# Mutating a minibinder against an anaerobic ribonucleoside-triphosphate reductase-activating protein

The target was the anaerobic ribonucleoside-triphosphate reductase-activating protein of Acetoanaerobium, possibly a single domain of it.

Target sequence: MIKICGIEKESIVDGIGLRYVVFAQGCPHKCVGCHNPESHSFDSGNYKMIDEILNDIKRNPLLKGVTFSGGEPFEQANSFIKLSNEIKAFNKERGLNLDIWCFTGYKAEEIVNSKDKAKLELLKSVDILVDGKFDLNLRTIEKPFVGSSNQRIIDINKSNFNNFVLWNDL

Starting binder sequence: RLERFIRALRELAEEAGRAGRPHAAYIFPGARYFLKEYDSDDDAFLEFFLEKLERPLRPYADDEEVERIMARLR

The predicted pose of the binder on its target:
Amino acid sequence: MIKICGIEKESIVDGIGLRYVVFAQGCPHKCVGCHNPESHSFDSGNYKMIDEILNDIKRNPLLKGVTFSGGEPFEQANSFIKLSNEIKAFNKERGLNLDIWCFTGYKAEEIVNSKDKAKLELLKSVDILVDGKFDLNLRTIEKPFVGSSNQRIIDINKSNFNNFVLWNDL
Amino acid sequence: RLERFIRALRELAEEAGRAGRPHAAYIFPGARYFLKEYDSDDDAFLEFFLEKLERPLRPYADDEEVERIMARLR
């Protein structure tokens, strides 16, 4: 199960292409001007079964991928790892190429330095990581998918824990 | 029609940015990127796009603001 504040089954604004978005409930970052302030409380939200999420994904052939967003997905790392593994298994079973995007208020280096086994496993399991806290003083409209210039779009498949490669292959 | 949508979304992003609104942060630039990547002027596609744009606006804009935004695109 994943504790969620919402699901968007067909998003055009949460990564490349048409995406299924899981908005996690609970976020410790407390960013001023946050895009999704209702996701901050760890005491709110509803549980959704990972099998229900997978069934939604399987029923929609128009999806290019799945996005982990909301509050903070890394606060539910084990649940999102299970979802990531099920998406990858579905890809392999059907010869598909659904990718996984993850938005986080952590910096990738913070996740590595945390030495939290589940956070490290989730970090390695996604294709694209959008990292960094929204910073109202650095707000920008120059790049899609980031709200402030301190945030990065990282290509995890081209990266390792010692060198994070920015995604810029447009 | 597609070029008008792309231009209007850039203008909306700039307006929201000046106003300090969350829409500027990811909704309008993300939507604009989606249109440019799909690169279709098909009316059915553009109506689908408008439907999908409206939903992410709802947490941040009341009904009147959403209607004004949608009117700019139509």
């Amino acid at each position: 199960m994943i504790k969620i504040c919402g699901i968007e089954k067909e998003s055009i604004v949460d990564g490349i292409g048409l995406r299924y978005v899981v908005f996690a409930q609970g976020c410790p970052h407390k960013c001023v001007g946050c895009h999704n302030p209702e996701s901050h409380s760890f005491d709110s939200g509803n549980y959704k079964m990972i099998d229900e999420i997978l069934n939604d994904i399987k029923r929609n052939p128009l999806l290019k991928g799945v996005t982990f967003s909301g509050g903070e997905p890394f606060e539910q790392a084990n649940s999102f790892i299970k979802l990531s593994n099920e998406i990858k298994a579905f890809n392999k079973e059907r010869g598909l190429n659904l990718d996984i995007w993850c938005f986080t208020g952590y910096k990738a280096e913070e996740i590595v330095n945390s030495k939290d086994k589940a956070k490290l496993e989730l970090l390695k399991s996604v294709d694209i990581l959008v990292d960094g806290k929204f910073d109202l003083n650095l707000r920008t409209i120059e790049k899609p998918f980031v709200g402030s210039s301190n945030q990065r779009i990282i290509d995890i498949n081209k990266s390792n824990f010692n060198n994070f490669v920015l995604w810029n292959d447009l | 029609r597609l070029e008008r949508f792309i231009r209007a979304l850039r203008e909306l992003a700039e307006e929201a940015g000046r106003a300090g609104r969350p829409h500027a942060a990811y909704i309008f630039p993300g939507a604009r990127y989606f249109l440019k990547e799909y690169d279709s002027d098909d009316d059915a596609f553009l109506e689908f796009f408008l439907e999908k744009l409206e939903r992410p606006l709802r947490p941040y804009a009341d009904d009147e603001e959403v209607e004004r935004i949608m009117a700019r695109l139509r």

Every structure and effect on binding described here was computed, not measured.

1. G30N, in the binder's second helix, increased predicted affinity over the starting design. Glycine had only grazed target I12, V13, P144 and F145. Asparagine settled against V13 and F145 and hydrogen-bonded to their backbones, suggesting that a short amide suited the exposed main chain of these loops. Although binder A25 lost contact with target G147, this candidate became the reference for further mutations.

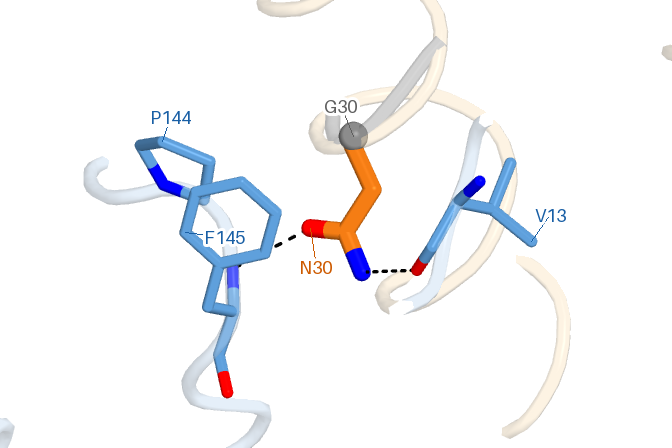
G30N beside target V13, P144 and F145, with the old side chain in gray, the new one in orange and target residues in blue. In every panel, a dashed line is a polar contact in that particular model; some don't hold up in repeat predictions, and the text doesn't count them.

2. With A13T, N30I and Y60R, computed binding went down sharply. T13 still touched target I141, but I30 offered only nonpolar contact where asparagine had made hydrogen bonds. R60 lost the tyrosine's bond to the backbone of target H35. Either polar loss could have mattered, and the G30N design remained the reference.

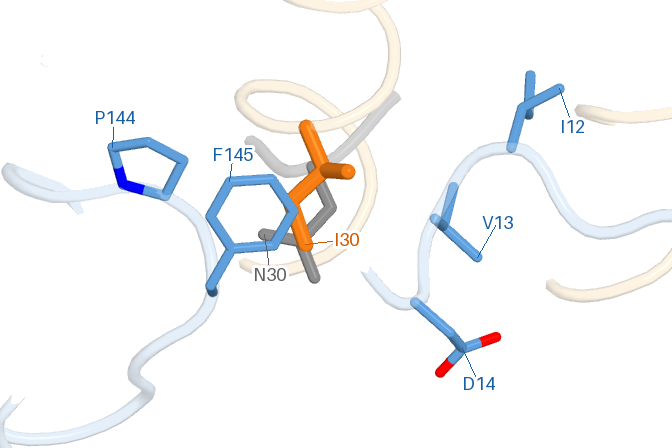
N30I among target V13, P144 and F145.

3. A31G, R55Q and Y60A made the modelled interface deteriorate severely, leaving no reliable placement for the binder. They removed the charge that paired with target E8 and the ring that lay against target H35, while glycine may have loosened the second helix. The effects could not be separated, and the candidate was dropped.

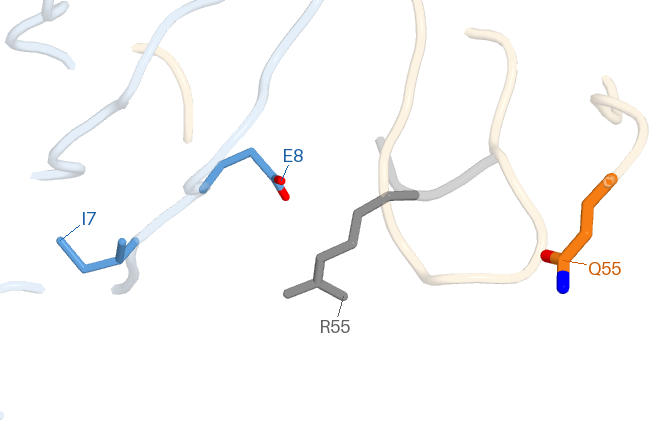
R55Q near target I7 and E8, with the candidate laid onto the reference pose.

4. H23R and I27V, both in the second helix, left predicted affinity about the same. Arginine rested against target H35 as histidine had, and valine, like isoleucine, only skimmed target V13. Binder Y26 gained a hydrogen bond to the V13 backbone without evident benefit. The reference stayed.

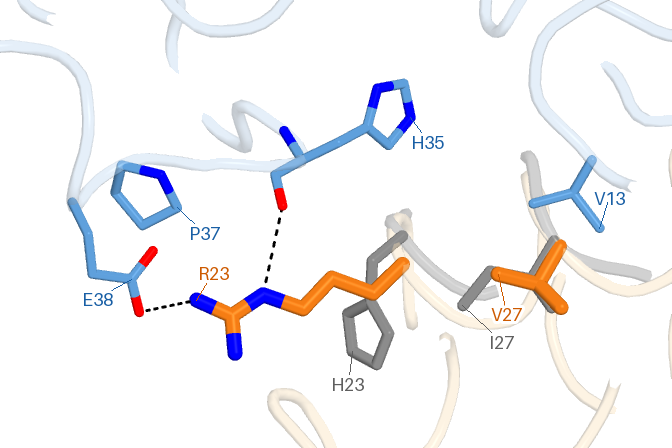
H23R and I27V near target V13 and H35.

5. Predicted binding was weaker with E14Q, P22A and F48V. Q14 kept the contact with target I141, but A22 gave up proline's fit against target F134 and L136, and V48 no longer reached target L18. Shrinking these nonpolar side chains plausibly caused the loss, and the mutations were discarded.

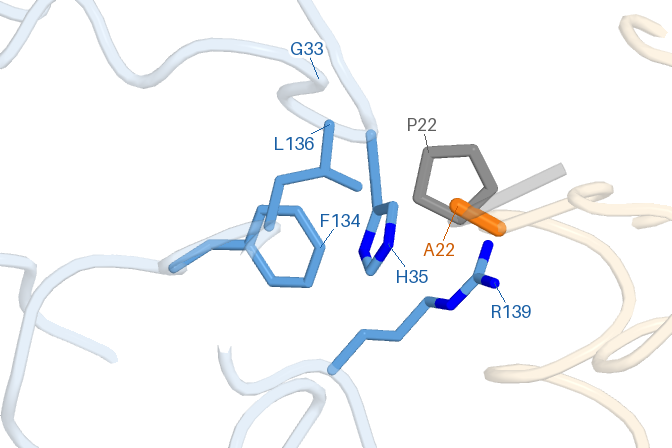
P22A near target H35, F134, L136 and R139.

6. P22Y, F49M and L53Q were predicted to diminish binding greatly, and the complex could not be modelled with confidence. Tyrosine may have been too large for proline's place beside target F134 and L136. The other mutations altered the third helix's nonpolar face next to target I12. None was kept.

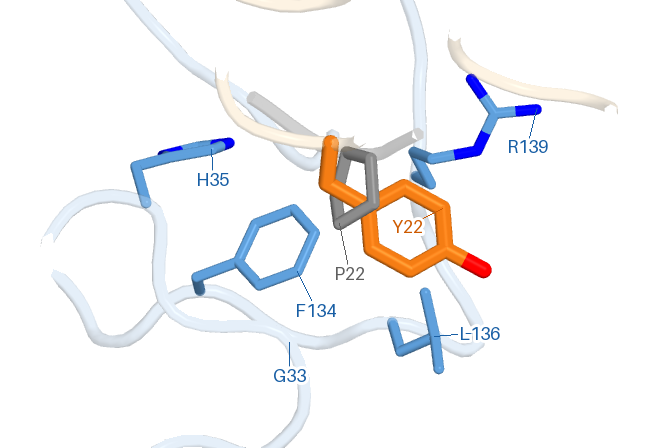
P22Y beside target F134, L136 and R139.

7. Computed binding also fell steeply with R10M and L53N, again without a dependable pose. Methionine could not replace the salt bridge from binder R10 to target E142. L53 had scarcely touched target I12, so a polar residue there may instead have disturbed the binder's own core. The reference was unchanged.

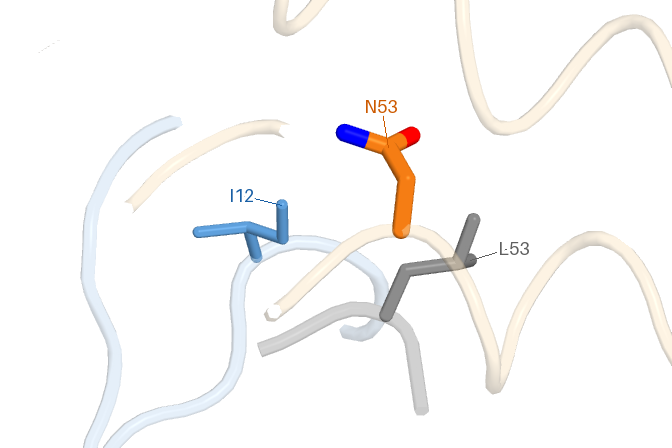
L53N next to target I12.

8. E14I, A25I and A31I made predicted binding far weaker and the binder's position uncertain. E14 had leaned on target I141, while the alanines had only brushed the target, A25 at I141 and A31 at I12 and V13. Branched side chains may have crowded these sites, so light contact need not have meant free space. The candidate was set aside.

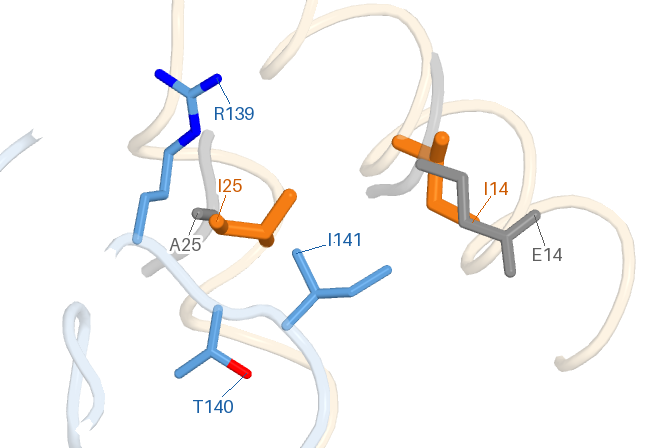
A25I and E14I near target R139, T140 and I141, with the candidate laid onto the reference pose.

9. Y26Q made little difference to computed binding. The tyrosine in the second helix had lain against target V13 and H35, whereas glutamine hydrogen-bonded to H35. The polar contact apparently offset the lost ring, and the reference was retained.

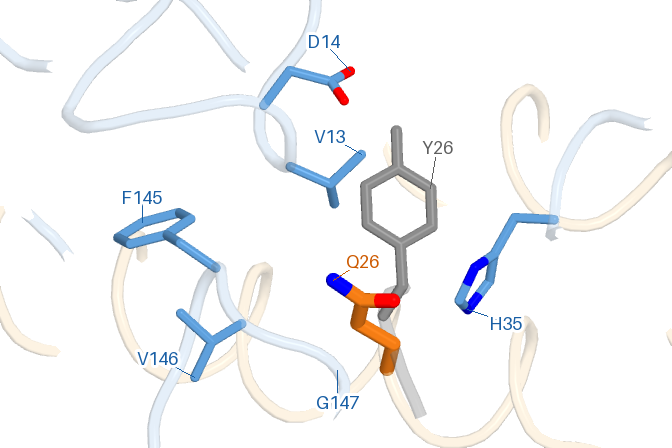
Y26Q near target V13, H35 and V146.

10. With E14Q alone, predicted affinity held steady, although this first-helix residue drew back from target I141. The mutation was not adopted, but it suggested that P22A, F48V or both accounted for the loss in candidate 5.

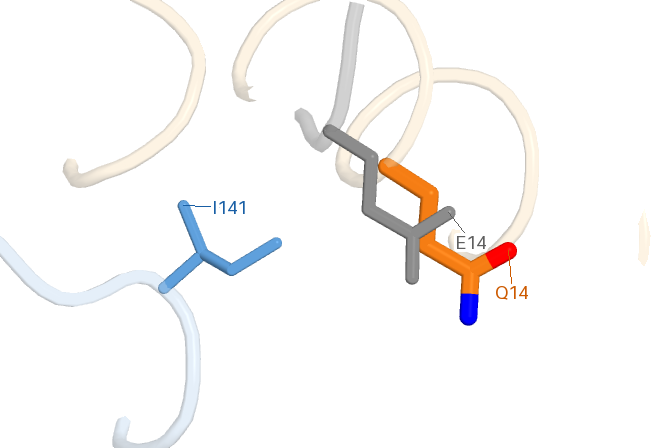
E14Q beside target I141.

11. The modelled interface deteriorated with P22F and F34V. F22 traded target F134 for R139 while keeping L136, and V34 traded target G17 for F145 while keeping I12. Binder Y33 gained a hydrogen bond to target D169, but binder E37 came close to that same acid, a possible source of repulsion. Neither mutation was carried forward.

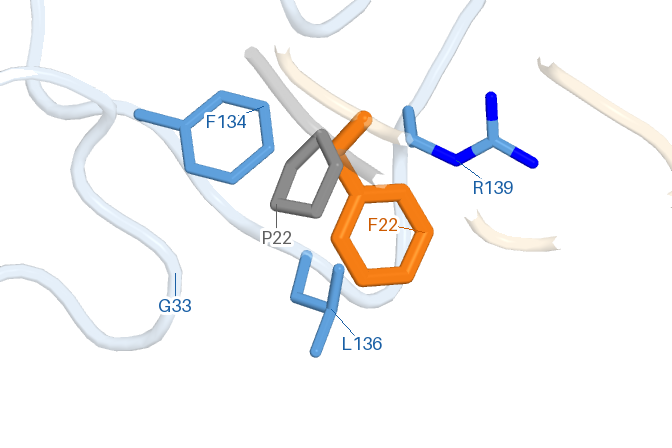
P22F near target F134, L136 and R139.

12. Y60Q alone decreased predicted affinity drastically, and no trustworthy pose emerged. The loop tyrosine had both rested against target H35 and hydrogen-bonded to its backbone, a role that a flexible amide apparently could not fill. Losing it may also have hurt candidates 2 and 3. Y60 stayed.

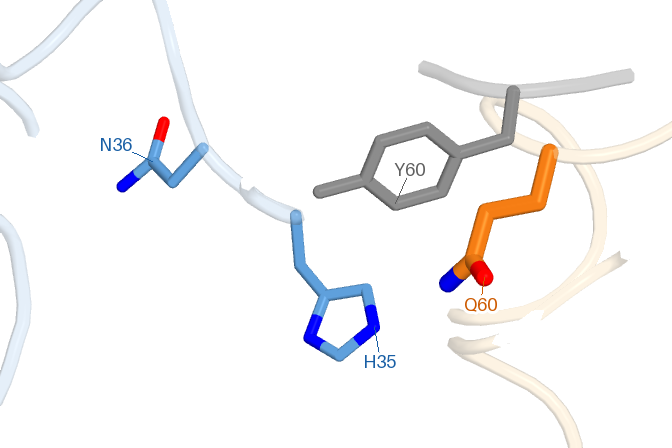
Y60Q beside target H35 and N36.

13. K52R, in the third helix, had no appreciable effect on predicted binding. Arginine reproduced lysine's salt bridge with target E10 and its contacts with E10 and I12, so either long, positive side chain seemed to serve. The reference did not change.

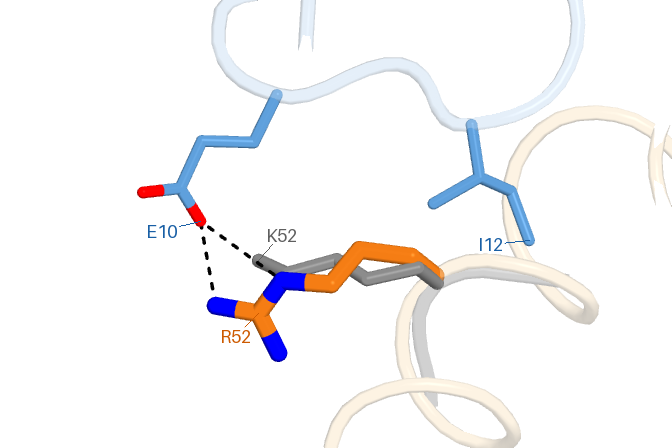
K52R with target E10 and I12.

14. G17D with K52R was predicted to boost binding greatly. In the first helix, aspartate kept glycine's backbone hydrogen bond to target R139, added a salt bridge to it and touched target I141, as binder A25 now did too. R52 behaved as before. Since K52R alone had been neutral, the new charge pair was the likely source of the gain. This candidate became the reference, with both mutations.

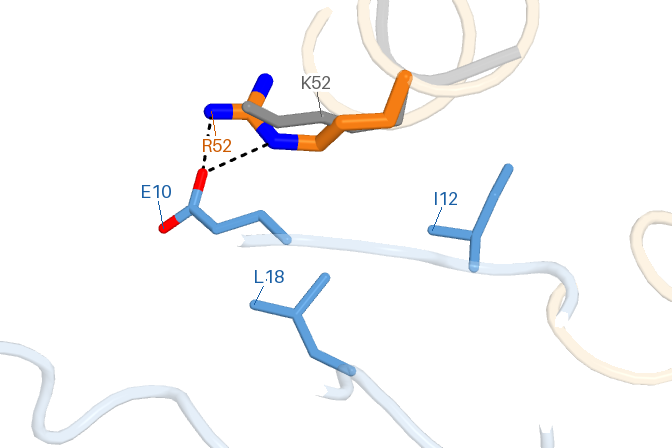
K52R near target E10, I12 and L18.

15. Computed binding went up with Y26Q, P29V and S40I. Q26 exchanged tyrosine's contacts with target V13, D14 and H35 for a hydrogen bond to the backbone of target V146. V29 reached target P144 as well as I141, and may have regularized the second helix. I40, in a loop, had no lasting target contact, like serine before it. Binder H23 gained hydrogen bonds to the backbones of target G33 and H35, while binder D17 lost its backbone bond to target R139. Y26Q had been neutral in an earlier design, and no single mutation could be credited. All three entered the reference.

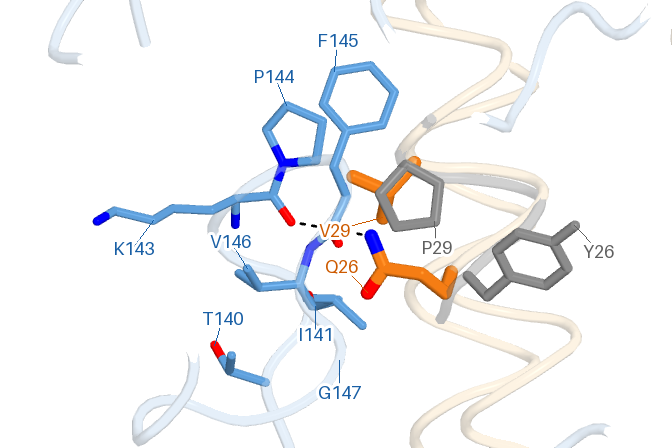
Y26Q and P29V near target I141, P144 and V146.

16. F49A left the modelled interface about as good as before. Alanine hardly reached target I12, and binder L53 lost its contact there too. Binder F34 and R52 also lay against I12, perhaps making the ring dispensable. The reference kept F49.

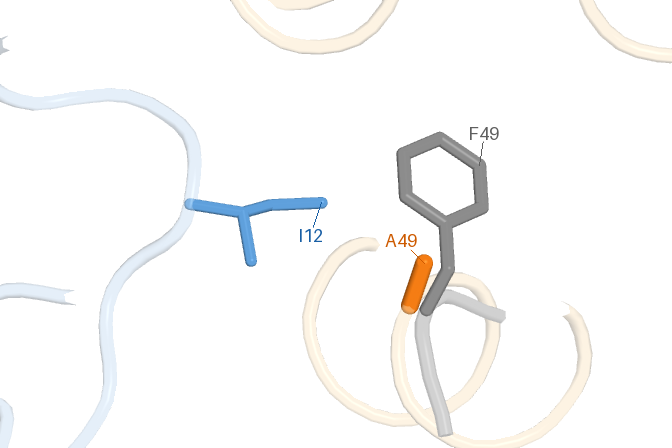
F49A beside target I12.

17. Predicted affinity decreased with Y60K, even though lysine preserved the hydrogen bond to the backbone of target H35. Binder F48 lost contact with target L62, and binder L53 with target I12. The local contacts did not explain the decline, though the rigid ring may have helped seat the binder. The mutation was not retained.

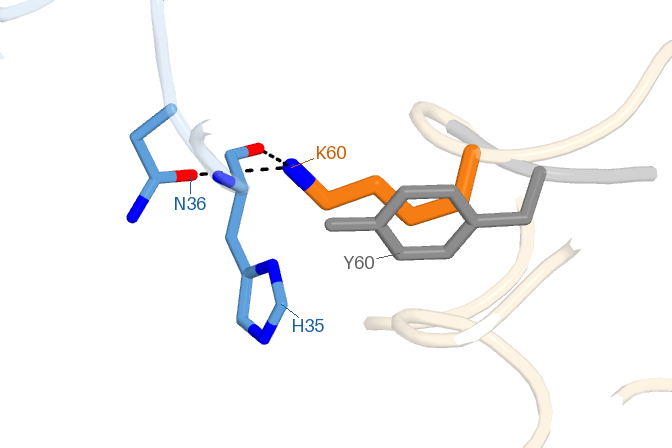
Y60K beside target H35 and N36.

The best design was candidate 15, carrying G17D, Y26Q, P29V, G30N, S40I and K52R. Its modelled pose was confident, and its predicted binding was far stronger than that of the starting design.

Final binder sequence: RLERFIRALRELAEEADRAGRPHAAQIFVNARYFLKEYDIDDDAFLEFFLERLERPLRPYADDEEVERIMARLR

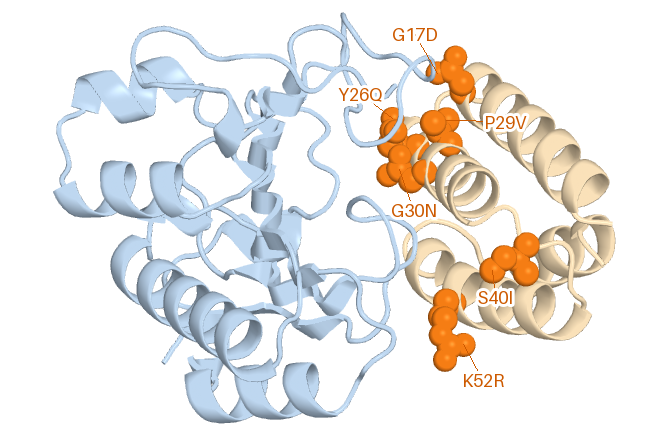
The whole final complex, with the target in pale blue, the binder in pale orange and side chains that differ from the start as orange spheres.

The predictions favored a binder that combined nonpolar cover with well-placed polar groups. The best-supported choices were asparagine at 30, bonding to the backbones of target V13 and F145, aspartate at 17, pairing with target R139, and tyrosine at 60, beside target H35. Either lysine or arginine at 52 suited target E10. In the final model, binder R55 paired with target E8, and binder H23 and Q26 bonded to target loop backbones, though their individual value was not established.

Nonpolar cover came largely from binder V29 and Y33 around target I141, P144 and F145, and from binder F34 and F48 around target I12, L18 and L62, with binder P22 against target F134. Positions 14 and 49 tolerated glutamine and alanine, respectively.

Above all, the predictions argued against replacing Y60. More tentatively, because these changes were only tried in groups, they disfavored replacing P22, shrinking F34 or F48, putting bulky residues at 25 and 31, making 53 polar, and removing the positive charge at 10 or 55.